Mutational analysis of a minibinder against a Hahella integron gene cassette protein

The target was an integron gene cassette protein from Hahella, possibly a single domain of it.

Target sequence: MNKDIWLIYHKSSLSPRSSINMDGSDYMVGVSAVPAREMMEAIELFKEHLREDYMAPMELWKCVKWGSGDYGLESEIGADIEESVTLAQASNTTITTGISSEFLADLEEELVAVKPG

Starting binder sequence: QKLKLSLEEAAEIFKESAFEIVSATTDSKEIADRAVAIFREVVRETDLDPIQKFELKQFFKNYIKYLIKRRNRLSGTDIDASVVVKALSKARVQ

All structures were computed rather than measured, and each change in binding reflects how a structure prediction model judged that variant's interface.

The first design carried Phe54Arg/Lys69Asn, both in binder helix 3. Phe54 had rested against target Glu83, Ser84, Leu87, Ile95 and Thr97, while Lys69 touched Leu107 and formed salt bridges with Glu109 and Glu110. Predicted affinity decreased sharply, and the binder could not be placed reliably. Either the lost ring or the lost salt bridges could have been responsible.

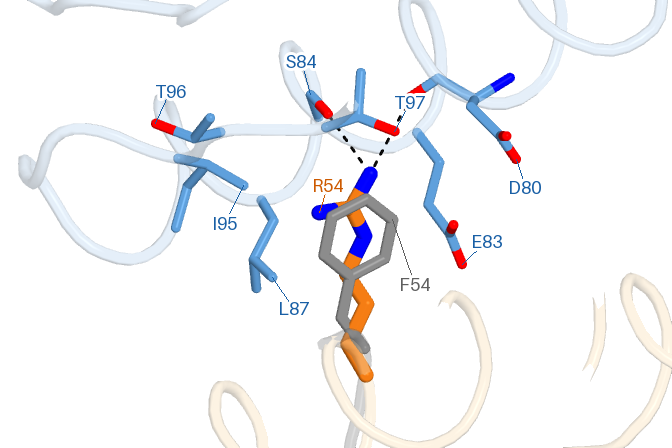
Phe54Arg near target Glu83, Leu87, Ile95 and Thr97, with the old side chain gray, the new one orange and target residues blue. These views use one predicted model apiece and draw its polar contacts as dashes; a bond that most other predictions lack is treated as absent in the text.

Ala91Val changed a binder loop residue with no consistent target contact. Computed binding went up, and this design became the parent. Valine only grazed target Glu83, while binder Gln94 gained contact with Leu87 and binder Ser89 lost its hydrogen bond to Asp80. The benefit may have come indirectly, from repositioning the loop.

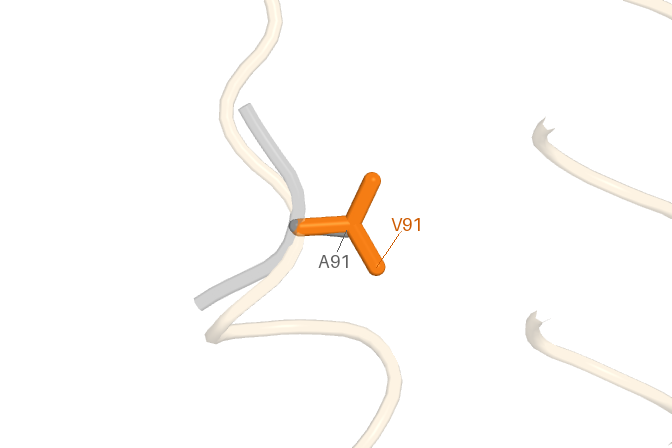
Ala91Val, with no target residue near enough to be drawn.

Lys86Arg/Lys90Glu altered binder helix 4, where Lys86 brushed target Glu74 and Lys90 had no lasting contact. The design ranked level with the parent, which was retained. Neither new side chain engaged the target steadily, suggesting that both positions were peripheral.

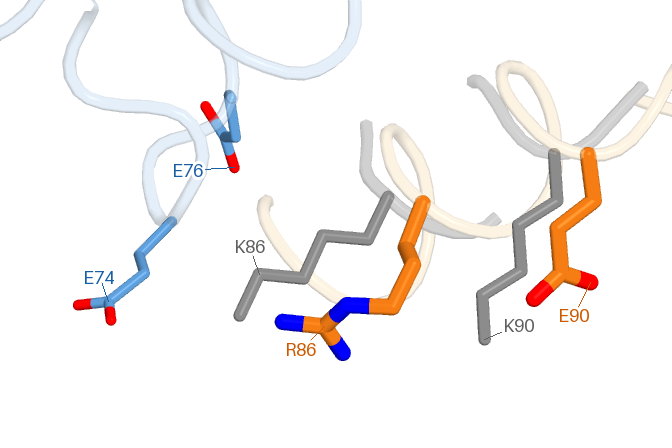
Lys86Arg/Lys90Glu with target Glu74 and Glu76.

In helix 3, Gln58Leu replaced a side chain hydrogen-bonded to target Asp80 and Thr97. Predicted affinity was essentially unchanged, and the mutation was set aside. Leucine lay against the same residues, so nonpolar contact apparently compensated for the hydrogen bonds.

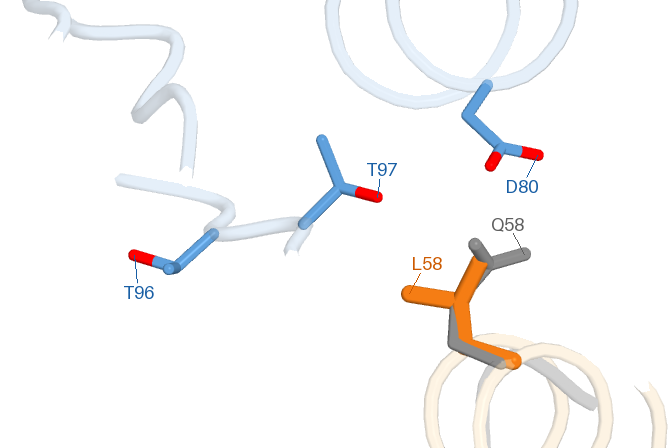
Gln58Leu beside target Asp80, Thr96 and Thr97.

Glu55Arg reversed the charge of a helix 3 residue touching Ile20 in a target loop. Computed binding held steady, and the parent stood. Arginine kept that contact and added a hydrogen bond to target Ser19, which suggested that charge mattered little here.

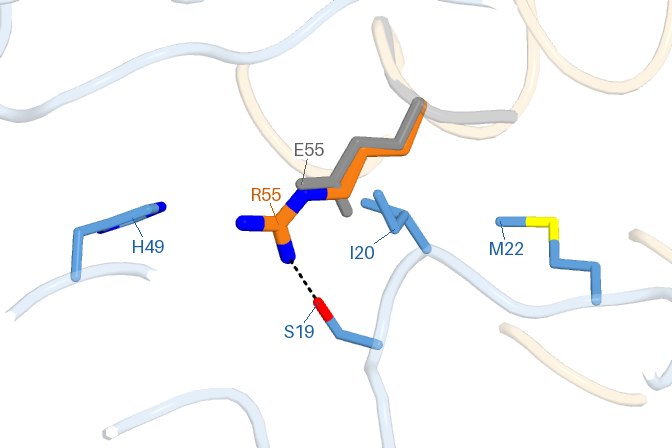
Glu55Arg near target Ser19, Ile20 and Met22.

Lys57Ile, also in helix 3, replaced the salt-bridge partner of target Glu83. This design ranked worse and was discarded. Isoleucine made no stable target contact, probably because a short, uncharged side chain could neither reach nor pair with the carboxylate.

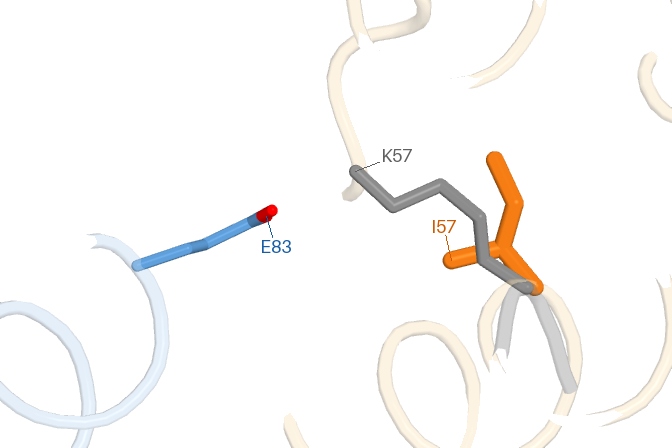
Lys57Ile opposite target Glu83.

In binder helix 1, Lys15Asn changed a residue in marginal contact with target Met22. Computed binding went down, and lysine was kept. Asparagine did not hold that contact, so the length or charge of lysine may have mattered more than its slight contact implied.

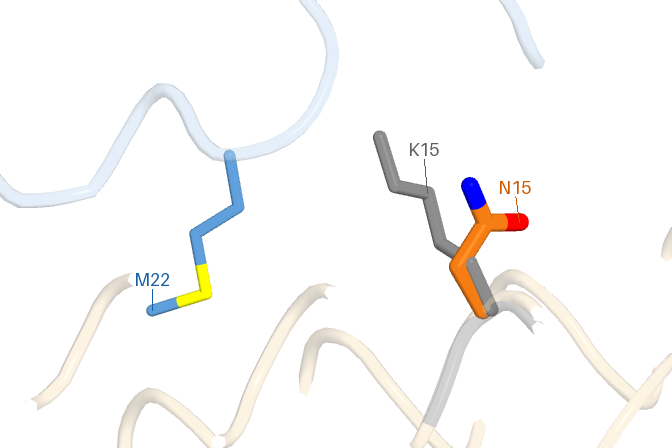
Lys15Asn near target Met22.

Phe59Trp enlarged a helix 3 ring that lay against target Met22 and Phe103. Predicted affinity increased, making this design the parent. Tryptophan preserved both contacts and hydrogen-bonded to target Asp23. Its indole, which combines a broad nonpolar face with an NH donor, seemed well matched to a hydrophobic patch bordered by an acid.

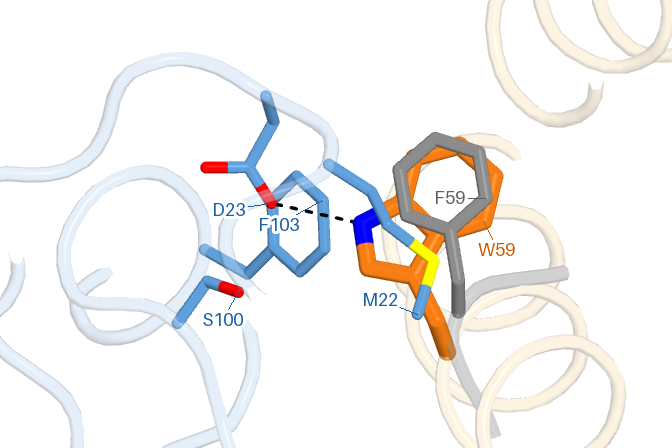
Phe59Trp among target Met22, Asp23, Ser100 and Phe103.

Glu55Thr/Lys61His combined helix 3 mutations at the contact with target Ile20 and the salt bridge with Asp80. The ranking scarcely moved, and neither was adopted. Thr55 touched Ile20 and Met22, while His61 hydrogen-bonded to target Glu76. These contacts may have offset the salt bridge, or the bridge may have contributed little.

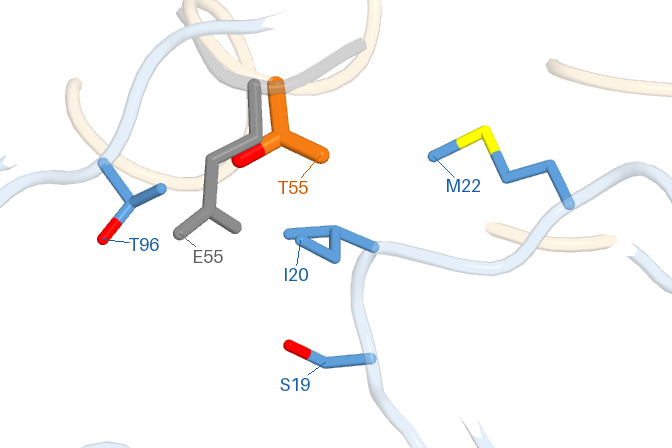
Glu55Thr near target Ser19, Ile20, Met22 and Thr96.

Lys15Glu returned to helix 1, where the lysine now hydrogen-bonded to the backbone of target Met22 and touched Asp23. Predicted affinity decreased, leaving the parent in place. Glutamate made no persistent contact. Like asparagine, it lacked the long, positively charged side chain that presumably suited this site, and it may also have been repelled by Asp23.

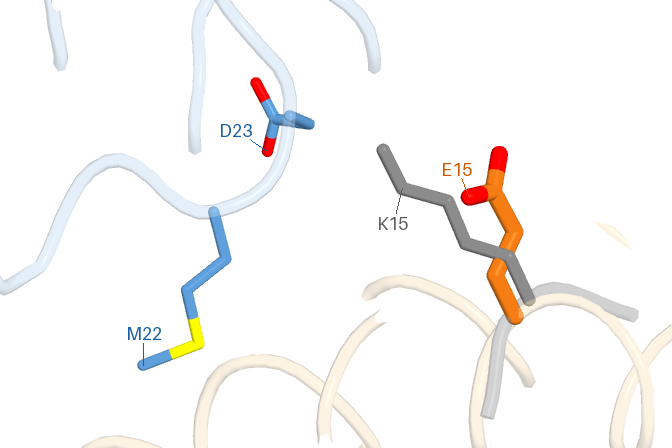
Lys15Glu with target Met22 and Asp23.

Glu8Gln neutralized a helix 1 residue that only skimmed target Asn21 and Met22. The design ranked better and was carried forward. Gln8 formed hydrogen bonds to the backbone of target Pro16, Ser18 and Asn21. Unlike a carboxylate, an amide can donate to backbone carbonyls, which probably let it grip this loop.

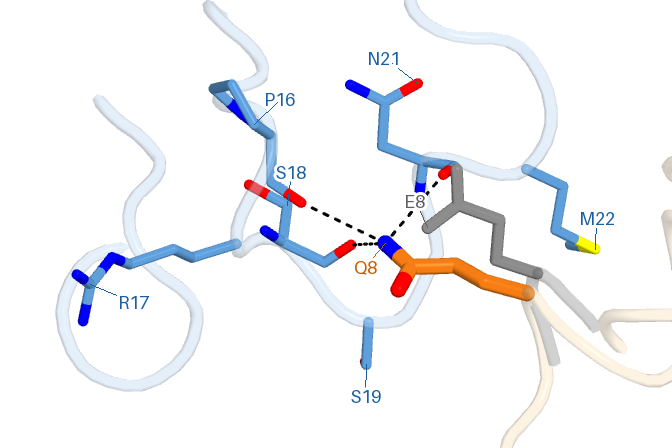
Glu8Gln beside target Pro16, Ser18, Asn21 and Met22.

The next design was Glu55Gln/Gln58Val, in helix 3. Glu55 had touched target Ile20, while Gln58 hydrogen-bonded to Asp80 and lay against Thr97. Computed binding went up, and both mutations entered the parent. Gln55 turned to the target strand, bonding to the Thr96 backbone and touching Thr97. Val58 sat against Asp80 and Thr97, and binder Phe54 gained contact with Asp80. A closer fit along the strand was plausible, but neither mutation could be credited alone.

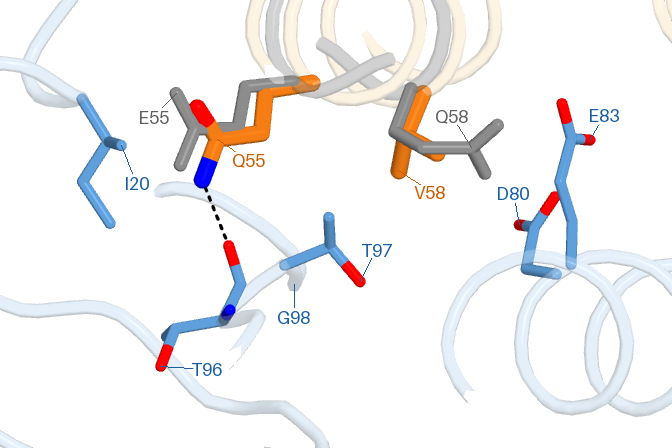
Glu55Gln/Gln58Val near target Ile20, Asp80, Thr96 and Thr97.

Phe54Arg was then made by itself. The ring had bridged a target helix (Asp80, Glu83, Ser84, Leu87) and strand (Ile95, Thr97). Predicted affinity decreased steeply, and the design was dropped. Arginine formed a salt bridge with Glu83 and hydrogen bonds to Ser84 and the Asp80 backbone, but lost Ile95 and Thr97. Polar bonds to the helix apparently could not replace a ring filling the space between helix and strand.

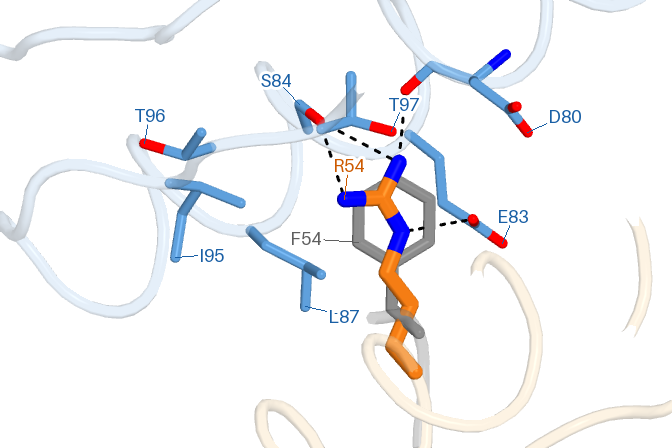
Phe54Arg among target Asp80, Glu83, Ser84, Leu87, Ile95 and Thr97.

Phe54Thr/Lys61Gln changed the same ring together with the lysine paired with target Asp80. It ranked far worse and was not kept. No dependable binding mode emerged. Threonine was probably too small for the site, although the effect of Lys61Gln was not separated.

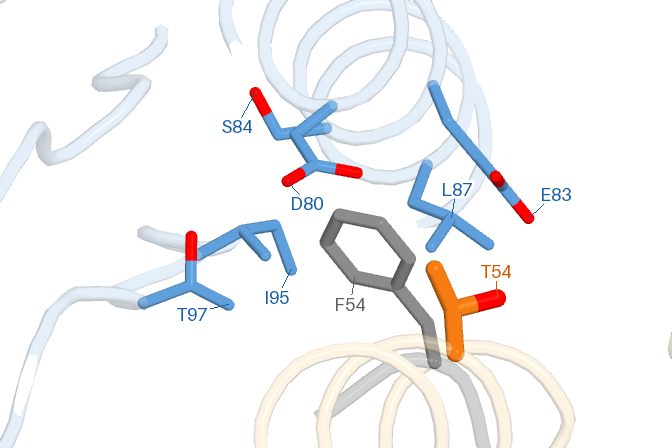
Phe54Thr laid onto the parent's pose, with target Glu83, Leu87, Ile95 and Thr97.

Phe54Asn/Trp59Met replaced both that ring and the indole contacting target Met22, Asp23 and Phe103. Computed binding went down drastically, so the parent remained. The binder's placement was again uncertain, consistent with the loss of aromatic anchors whose separate shares could not be determined.

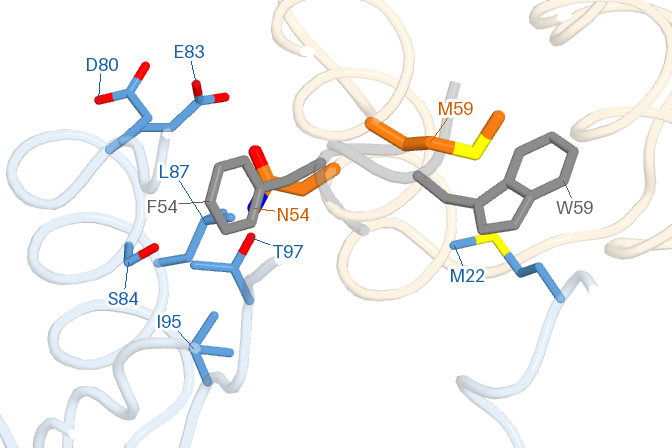
Phe54Asn/Trp59Met near target Met22, Leu87, Ile95 and Thr97.

Lys57Arg exchanged the helix 3 partner of target Glu83 for another basic residue. Predicted affinity stayed about the same, and lysine was retained. Arginine preserved the salt bridge that isoleucine had lost, suggesting that either long cation would serve.

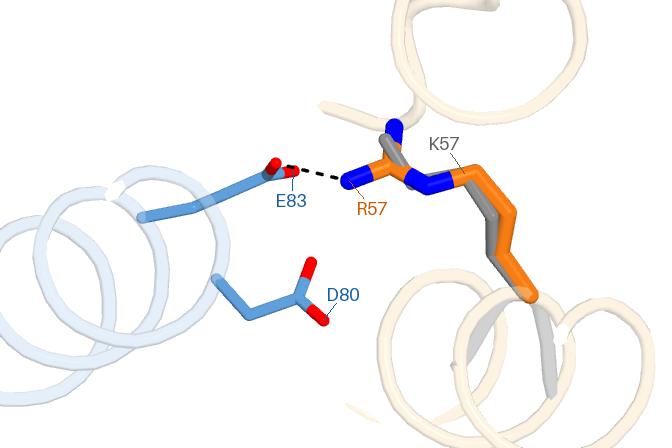
Lys57Arg with target Asp80 and Glu83.

Asn62Val altered a helix 3 residue that hydrogen-bonded to the backbone of target Gly98 and touched Phe103 and Leu107. The design ranked worse and was abandoned. Valine kept only the Phe103 contact. Despite the hydrophobic neighbors, this position seemed to need a polar group for the target strand's backbone.

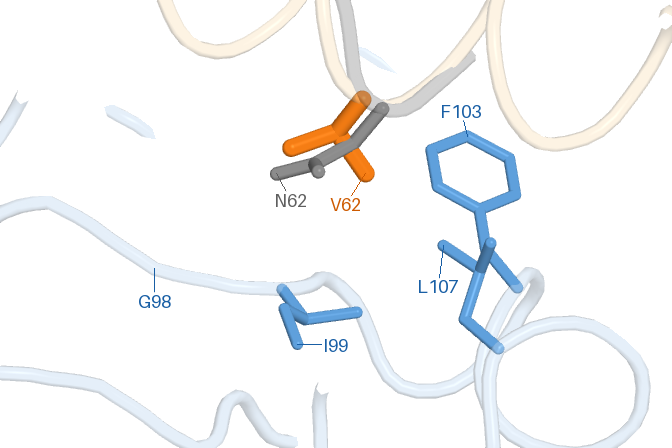
Asn62Val among target Gly98, Ile99, Phe103 and Leu107.

Lys61His/Gln94His changed the helix 3 partner of target Asp80 and the binder's terminal loop residue, which touched Leu87. Computed binding showed no real change, and the parent was kept. His61 hydrogen-bonded to Asp80 and His94 still touched Leu87, so each appeared an adequate substitute.

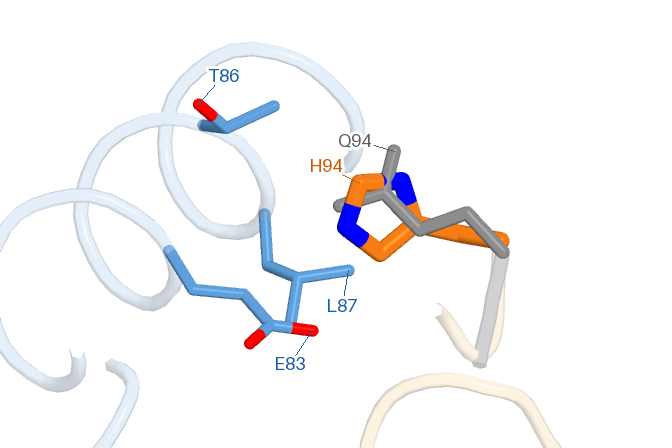
Gln94His near target Glu83, Thr86 and Leu87.

Lys61Ser shortened the same helix 3 partner of target Asp80. It ranked alongside the parent and was not adopted. Serine had no regular target contact, implying that this salt bridge, unlike that of Lys57, was dispensable.

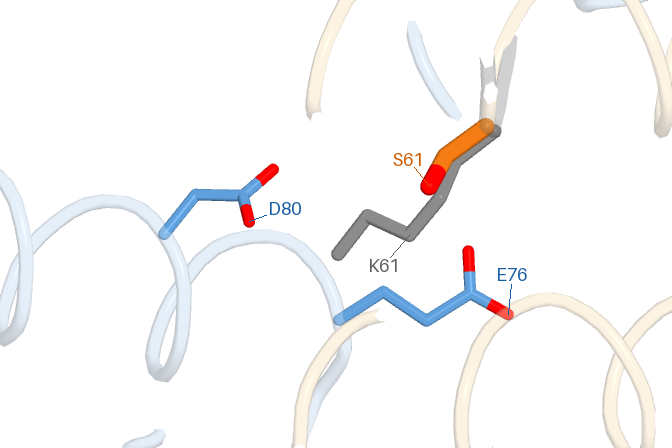
Lys61Ser opposite target Glu76 and Asp80.

The best design overall carried Glu8Gln/Glu55Gln/Gln58Val/Phe59Trp/Ala91Val. It ranked far better than the starting binder, and its interface was predicted with confidence.

Final binder sequence: QKLKLSLQEAAEIFKESAFEIVSATTDSKEIADRAVAIFREVVRETDLDPIQKFQLKVWFKNYIKYLIKRRNRLSGTDIDASVVVKALSKVRVQ

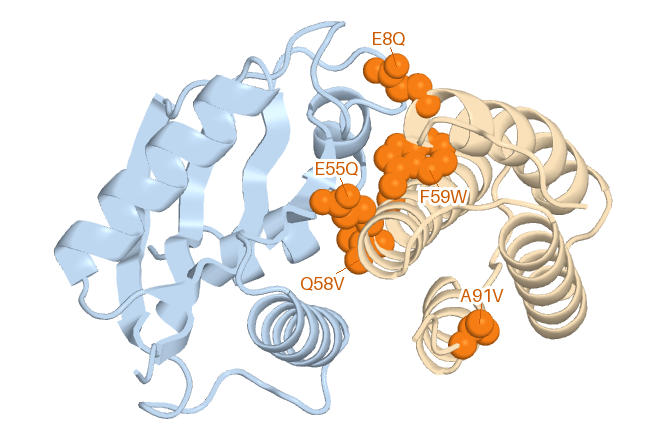
The final complex, with the target pale blue, the binder pale orange and side chains differing from the start as orange spheres.

The predictions favored an interface built on binder helix 3, with Phe54 between the target's helix and strand and Trp59 against Met22, Asp23 and Phe103. They also favored polar groups that reached the target backbone: Gln8 and Lys15 at the Pro16–Asp23 loop, and Asn62 at Gly98. Position 57 needed a long cation for target Glu83. Gln55 and Val58 were favored as a pair and Val91 for less clear reasons, while position 61 was tolerant. Binder Lys65, Lys69 and Arg73 also paired with target acids, but were never tested singly. The changes to avoid were polar or charged replacements for Phe54, shorter neutral or acidic residues at position 15, and nonpolar side chains that gave up the salt bridge at 57 or the backbone hydrogen bond at 62.